Interviewer: The target is a transposase IS200-like domain-containing protein from Pseudomonadota. Its sequence is: MKPNLPSRQSLRLKDYDYSLPGLYFITICSDRRIPLFGQIADDQMSLNGAGEMIAKRWMELPLRYPKIELHEFIVMPNHLHGILQINPMVKIVGASLVGALGISTENSEPPVSTSAPVVTIGQIVGAFKSLTTNDYVQGVRDNGWPKFNKKIWQRNFYEHVIRNEKSYLSIAEYIQTNPQRWLDDIYCVL

The starting design is a 65-residue minibinder: MKKKLTKKERKSFNYRFMGLMLKHNIESKDIFDYIEEGDEEKLKEAVDYNKELRKFLKKYKKKYL

Structure prediction before any mutation:
């Protein structure tokens, strides 16, 4: 278990919502915080073509990683915030009946998590960075997107484990208000 | 002597501080309580190990003292 410190107090206990498996607040920043993905106009995020590509690839993550469920996210001019849920098993969408009765589960049980690849946040973020970098290179060639120096993303990313409902709601609000609070944002570059 | 923040300054501070806590994977609940109650000793103790947070708090104090 990864300790959730700076505080010496353990948060083992009060208000922890044990029904929320593996929730993570993720931040991925552009290299040198260059505003590659658009701009803030009238307190709203105005995505450019690259920003639209970033959002699309983020939304596609559950297709690549069936254990992933997406919550709130936002693409800002020079970074992305998102909440990822990693489930212990693959979640069956549409009340078990994707493809209607054509679900040929030869077993009466839903697929268990042991049949799906183990995935970590680091693997998901790494794949996301790789796919979006490849798409951006294509955008430079085909759409005249601004060239970049070596990479579009910083090497690291930031994660925060969400351990209870109160924290979740606060973080969701932080994401929702990010465009309106851009000038107060620690990532803001003018 | 402690100068009271305006409502706008408090919102700006709280938003920036929340961003820093999330960036560094710091649980924010107790730290917000310390800020609202003006408990500078507990606040310093809670963030003293994080250099970026210490710099932020120093800039904040210098700005209105």
């Amino acid at each position: 278990m990864k300790p959730n410190l700076p505080s010496r107090q353990s948060l083992r206990l009060k208000d922890y919502d044990y029904s929320l498996p593996g929730l993570y607040f993720i931040t991925i920043c552009s290299d040198r915080r260059i505003p590659l993905f658009g701009q803030i106009a009238d307190d709203q995020m105005s995505l450019n073509g690259a920003g639209e590509m970033i959002a699309k690839r983020w939304m596609e993550l559950p297709l690549r990683y069936p254990k992933i469920e997406l919550h709130e996210f936002i693409v800002m001019p020079n970074h992305l915030h998102g909440i990822l849920q990693i489930n212990p098993m693959v979640k069956i969408v549409g009340a078990s009946l994707v493809g209607a009765l054509g679900i040929s589960t030869e077993n009466s049980e839903p697929p268990v998590s042991t049949s799906a690849p183990v995935v970590t946040i680091g693997q998901i973020v790494g794949a996301f960075k790789s796919l979006t970098t490849n798409d951006y290179v294509q955008g430079v060639r085909d759409n005249g997107w601004p060239k970049f120096n070596k990479k579009i993303w910083q090497r690291n990313f930031y994660e925060h484990v969400i351990r209870n409902e109160k924290s979740y709601l606060s973080i969701a609000e932080y994401i929702q208000t990010n465009p309106q609070r851009w000038l107060d944002d620690i990532y803001c570059v003018l | 002597m402690k100068k009271k923040l305006t409502k706008k300054e408090r919102k700006s501070f709280n938003y920036r501080f929340m961003g820093l806590m999330l960036k560094h994977n710091i649980e924010s609940k107790d730290i917000f309580d310390y800020i609202e109650e003006g408990d500078e000793e507990k606040l310093k103790e809670a963030v003293d190990y994080n250099k970026e947070l210490r710099k932020f708090l120093k800039k904040y104090k210098k700005k209105y003292l």

Where does it sit?

Designer: Every structure and outcome here is a computational prediction, with nothing measured. The binder's first helix lies against a target helix bearing Ile171 and Tyr174, strands bearing Phe25 and His160, and a stretch from Arg181 to Ile186.

Interviewer: How is binding affected by aspartate in place of the binder's Glu27 and tyrosine in place of Phe32?

Designer: Positively, the prediction says. Glu27 only grazes the target, whereas Asp27 forms a salt bridge with target Arg163. Phe32 has no lasting contact, but Tyr32 rests against target Lys166, Ser167 and Ser170 and hydrogen-bonds to Ser167. Either mutation could explain the gain, and both carry forward.

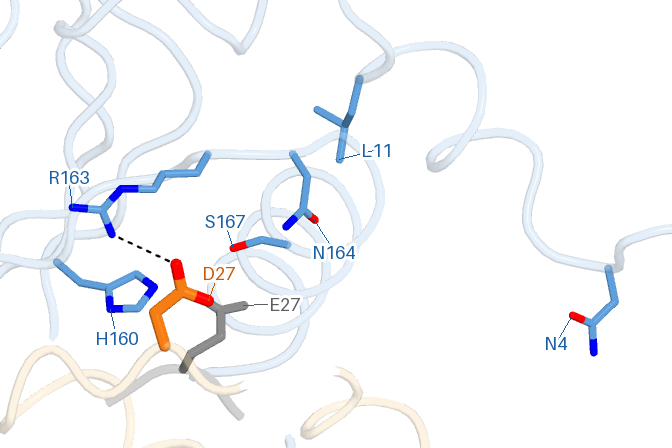
Aspartate in place of Glu27, with the old side chain gray, the new orange, and target residues, including Arg163, blue. Each close-up shows one of several predicted models, with close polar atoms joined by dashes; the discussion ignores those that don't recur across predictions.

Interviewer: Does lysine in place of Tyr15, with isoleucine in place of Lys23, disrupt association?

Designer: Yes, predicted association is severely disrupted. Tyr15 lies against target Tyr174, Arg181, Asp184 and Asp185, hydrogen-bonding to Asn178 and the Tyr174 backbone. Binder Lys23 meets target Tyr158 and Ile186. The mutant cannot be placed reliably, so blaming the lost ring is only an inference.

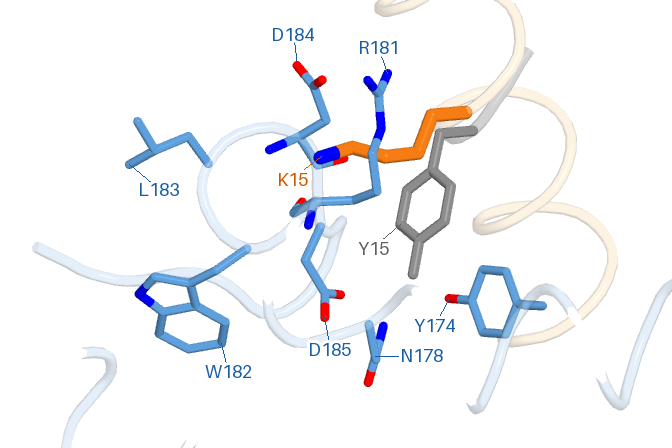
Lysine in place of Tyr15, overlaid on the earlier pose near target Tyr174 and Asn178.

Interviewer: How does leucine in place of Ser12, with alanine in place of Gly19, rank against the best design so far?

Designer: Far below it in predicted binding, with no dependable placement. Leucine cannot reproduce serine's hydrogen bond to target Asp184, and alanine may crowd target Tyr174 and Ile186, which Gly19 just brushes.

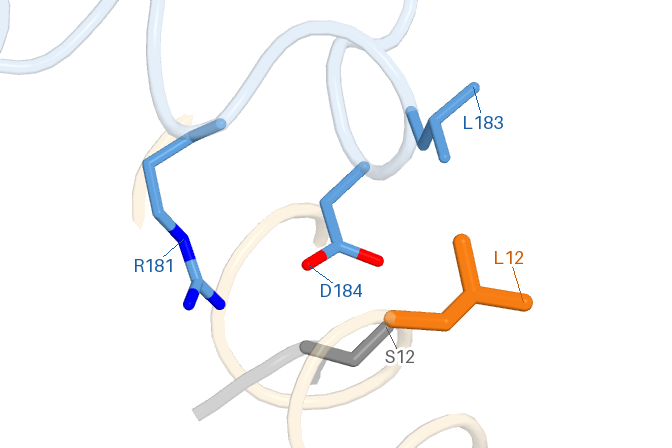
Leucine in place of Ser12, overlaid on the earlier pose near target Asp184.

Interviewer: Is binding preserved with alanine in place of both Gly19 and Leu22?

Designer: No, it's predicted to be greatly reduced, and the mutant's position is uncertain. Leu22 nestles among target Phe25, His160, Ile171 and Tyr174. Alanine probably underfills that largely hydrophobic patch, though the mutation at Gly19 may contribute too.

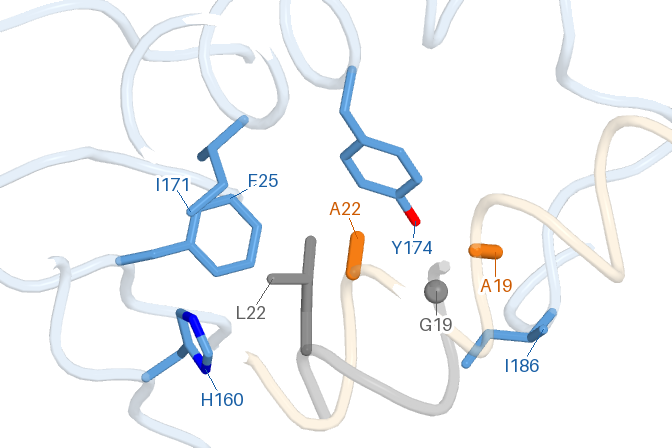
Alanine in place of Leu22 and Gly19, overlaid on the earlier pose near target Phe25 and Tyr174.

Interviewer: Up, down or flat: aspartate in place of Tyr15, lysine in place of Arg16 and valine in place of Leu22?

Designer: Sharply down in modelled binding, with no trustworthy arrangement. Arg16 makes a salt bridge to target Asp184 and a hydrogen bond to the Leu183 backbone, which lysine may not match. Aspartate would bring negative charge beside target acids, and valine has less reach than leucine.

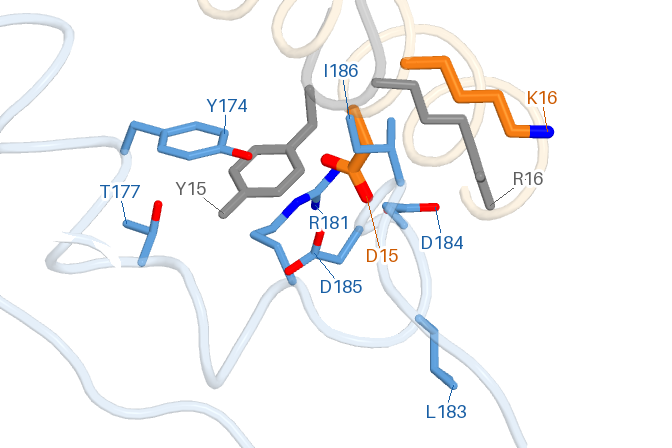
Aspartate in place of Tyr15 and lysine in place of Arg16, overlaid on the earlier pose near target Asp184.

Interviewer: How is binding affected by asparagine in place of Lys11 and tyrosine in place of Arg16?

Designer: Negatively, as computed. Asn11 keeps the backbone hydrogen bond to target Arg181. Tyr16 leans on target Asp185 and Ile186 but gives up arginine's salt bridge and hydrogen bond, a plausible cost. Binder Tyr32 also loses contact with target Lys166 and Ser167.

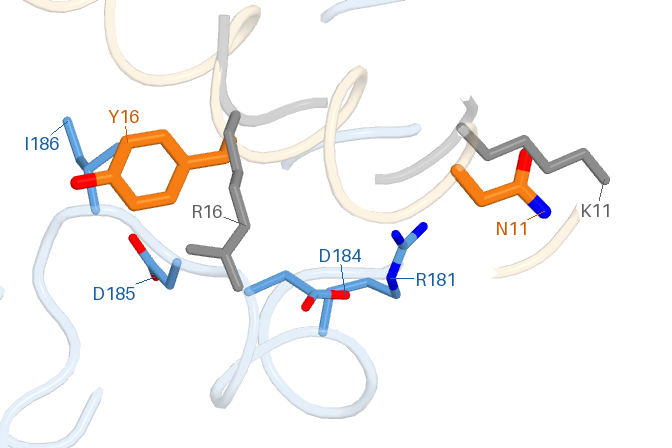
Tyrosine in place of Arg16 and asparagine in place of Lys11 near target Arg181 and Asp184, with the old binder overlaid on the new pose.

Interviewer: Does leucine in place of Tyr15, with glutamine in place of Asn25, disrupt association?

Designer: Yes, heavily, in the prediction, and no reliable pose emerges. Asn25 hydrogen-bonds to target His160 and the Val161 backbone, a geometry the longer glutamine may miss. Leucine lacks tyrosine's ring and hydroxyl.

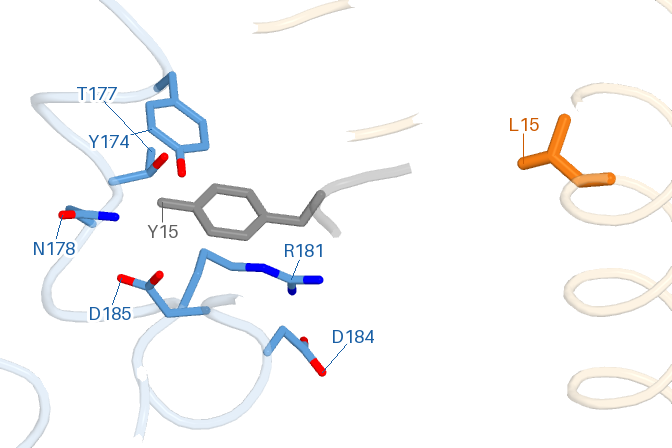
Leucine in place of Tyr15, overlaid on the earlier pose near target Tyr174 and Asn178.

Interviewer: Where does a mutant rank with tyrosine in place of Lys23, proline in place of Tyr32 and glutamate in place of Asp33?

Designer: Far below the best design so far in predicted binding. Tyr23 adds contacts with target Leu5, Pro6 and Arg8, and Glu33 keeps aspartate's salt bridge to target Lys166. But Pro32 loses tyrosine's contacts and may distort the binder's second helix. The binder shifts, and its Arg16 and Asn25 lose their hydrogen bonds to the target backbone.

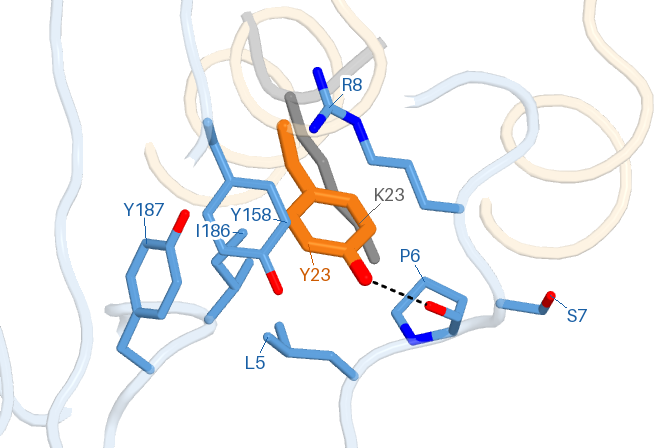
Tyrosine in place of Lys23 near target Pro6 and Arg8, with the old binder overlaid on the new pose.

Interviewer: Is binding preserved with methionine in place of Tyr15, valine in place of Lys23 and glycine in place of Asp27?

Designer: No, it's expected to fall steeply. The new contacts are uncertain, but glycine cannot form the salt bridge to target Arg163, methionine lacks tyrosine's hydroxyl, and valine may fall short of target Tyr158.

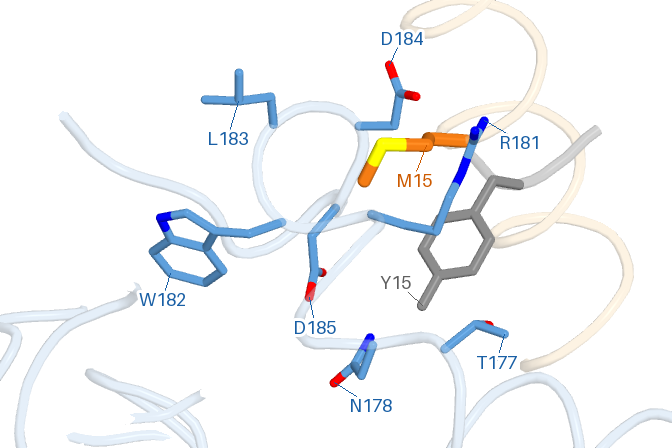
Methionine in place of Tyr15, overlaid on the earlier pose near target Asn178 and Arg181.

Interviewer: Up, down or flat: glutamate in place of Gly19 and glutamine in place of Asp27?

Designer: Far down in computed binding, without a convincing placement. Glutamate probably forces bulk and charge against target Tyr174 and Ile186, while neutral glutamine forfeits the charge pairing with target Arg163.

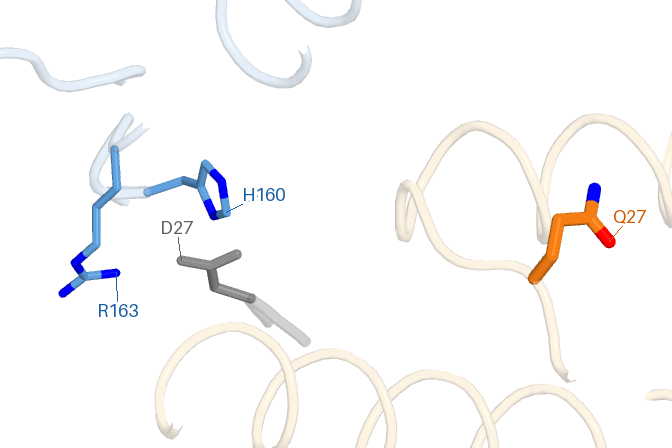
Glutamine in place of Asp27, overlaid on the earlier pose near target His160 and Arg163.

Interviewer: How is binding affected by leucine in place of Tyr15, lysine in place of Met18 and phenylalanine in place of Leu22?

Designer: Very negatively, by prediction, and the pose is unresolved. Met18 covers target Ser170, Ile171 and Tyr174, where a charge is probably unwelcome. Phenylalanine may not fit Leu22's niche, and Tyr15's ring is gone too.

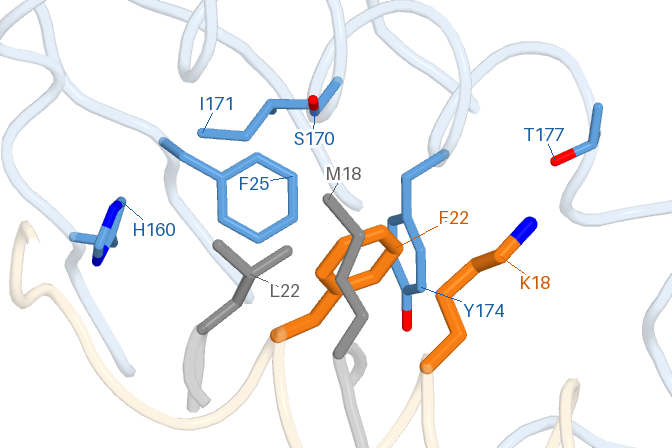
Phenylalanine in place of Leu22 and lysine in place of Met18, overlaid on the earlier pose near target Ile171.

Interviewer: Is association disrupted by histidine in place of Tyr15, asparagine in place of Ser28 and proline in place of Lys29?

Designer: No, predicted association is promoted, and all three carry forward. His15 keeps tyrosine's packing partners, trading its hydrogen bonds for one to target Asp185. Position 28 makes no lasting contact either way. Pro29 grazes target Asn164, unlike lysine, and may stiffen the binder's loop. Yet binder Lys11 and Arg16 lose hydrogen bonds to target Arg181 and Leu183, respectively, so contacts don't clearly explain the gain.

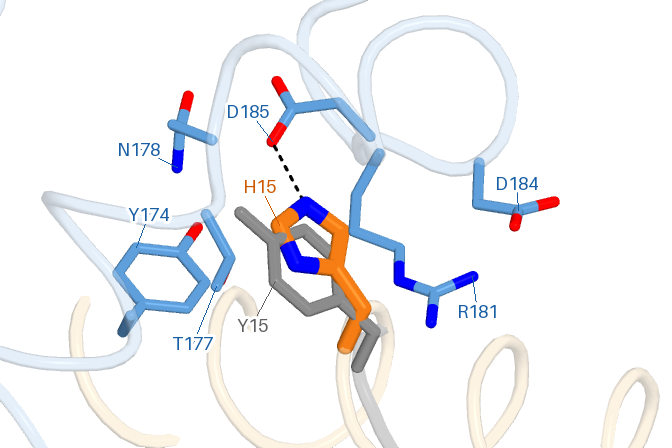
Histidine in place of Tyr15, near target Tyr174, Asn178 and Asp185.

Interviewer: How does a mutant rank with lysine in place of Ser12, arginine in place of His15 and asparagine in place of Arg16?

Designer: Far below the new best design so far in modelled binding, with no credible pose. Ser12 and Arg16 hydrogen-bond to target Asp184, the latter through its backbone, and His15 to target Asp185. Replacing all three probably dismantles that network, despite offering positive charges to the acids.

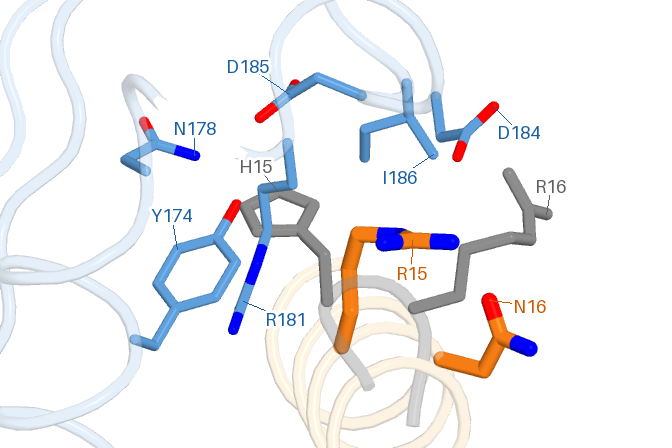
Arginine in place of His15 and asparagine in place of Arg16, near target Asp184 and Asp185.

Interviewer: Is binding preserved with arginine in place of Lys11, lysine in place of Leu20 and glycine in place of Asn25?

Designer: No, it's predicted to be much reduced. Position 11 still sits against the like-charged target Arg181, and position 20 still meets target Ile186. Gly25, however, loses asparagine's hydrogen bonds and only skims target His160, which seems the likeliest cause. Binder Asp27 gains contact with that histidine, while Tyr32 loses its hydrogen bond to target Ser167.

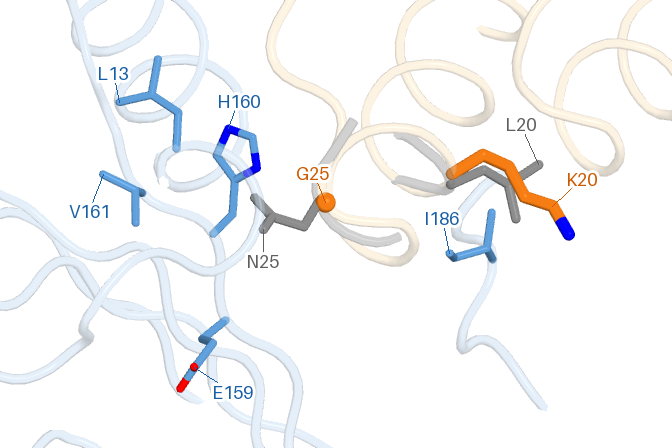
Glycine in place of Asn25 and lysine in place of Leu20, near target His160 and Ile186.

Interviewer: Up, down or flat: glutamine in place of His15, proline in place of Leu20 and glutamate in place of Asp33?

Designer: Steeply down in predicted binding, with the placement in doubt. Proline may break the binder's first helix where Leu20 meets target Ile186, and glutamine removes the ring against target Tyr174. Glutamate at least retains the charge that pairs with target Lys166.

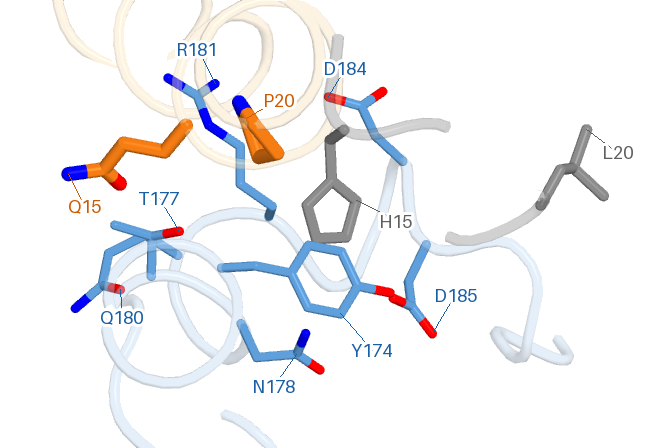
Glutamine in place of His15 and proline in place of Leu20, overlaid on the earlier pose near target Tyr174.

Interviewer: Which design is best overall?

Designer: The one carrying His15, Asp27, Asn28, Pro29 and Tyr32, with a confidently modelled interface and predicted binding far better than the start's: MKKKLTKKERKSFNHRFMGLMLKHNIDNPDIYDYIEEGDEEKLKEAVDYNKELRKFLKKYKKKYL

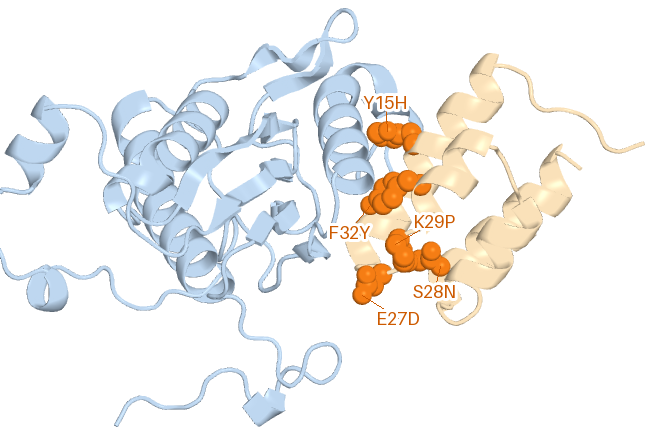
The final complex, with the target pale blue, the binder pale orange and side chains that differ from the start as orange spheres.

Interviewer: What does this target want from a binder?

Designer: The predictions favor hydrophobic Met18 and Leu22 against target Ile171 and Tyr174, tiny Gly19 between them, and Leu20 and Lys23 over target Ile186. They favor a hydrogen-bonding ring at binder position 15, histidine or tyrosine, with Ser12 and Arg16 engaging target Asp184. Further along, they favor Asn25 bonding to the target strand, acids at 27 and 33 facing target Arg163 and Lys166, and Tyr32 against target Ser167.

They disfavor proline within the helices, charge on the hydrophobic patch, bulk at 19, resizing Leu22 and losing the ring at 15. Because every mutant combines mutations, each single-position preference remains an inference.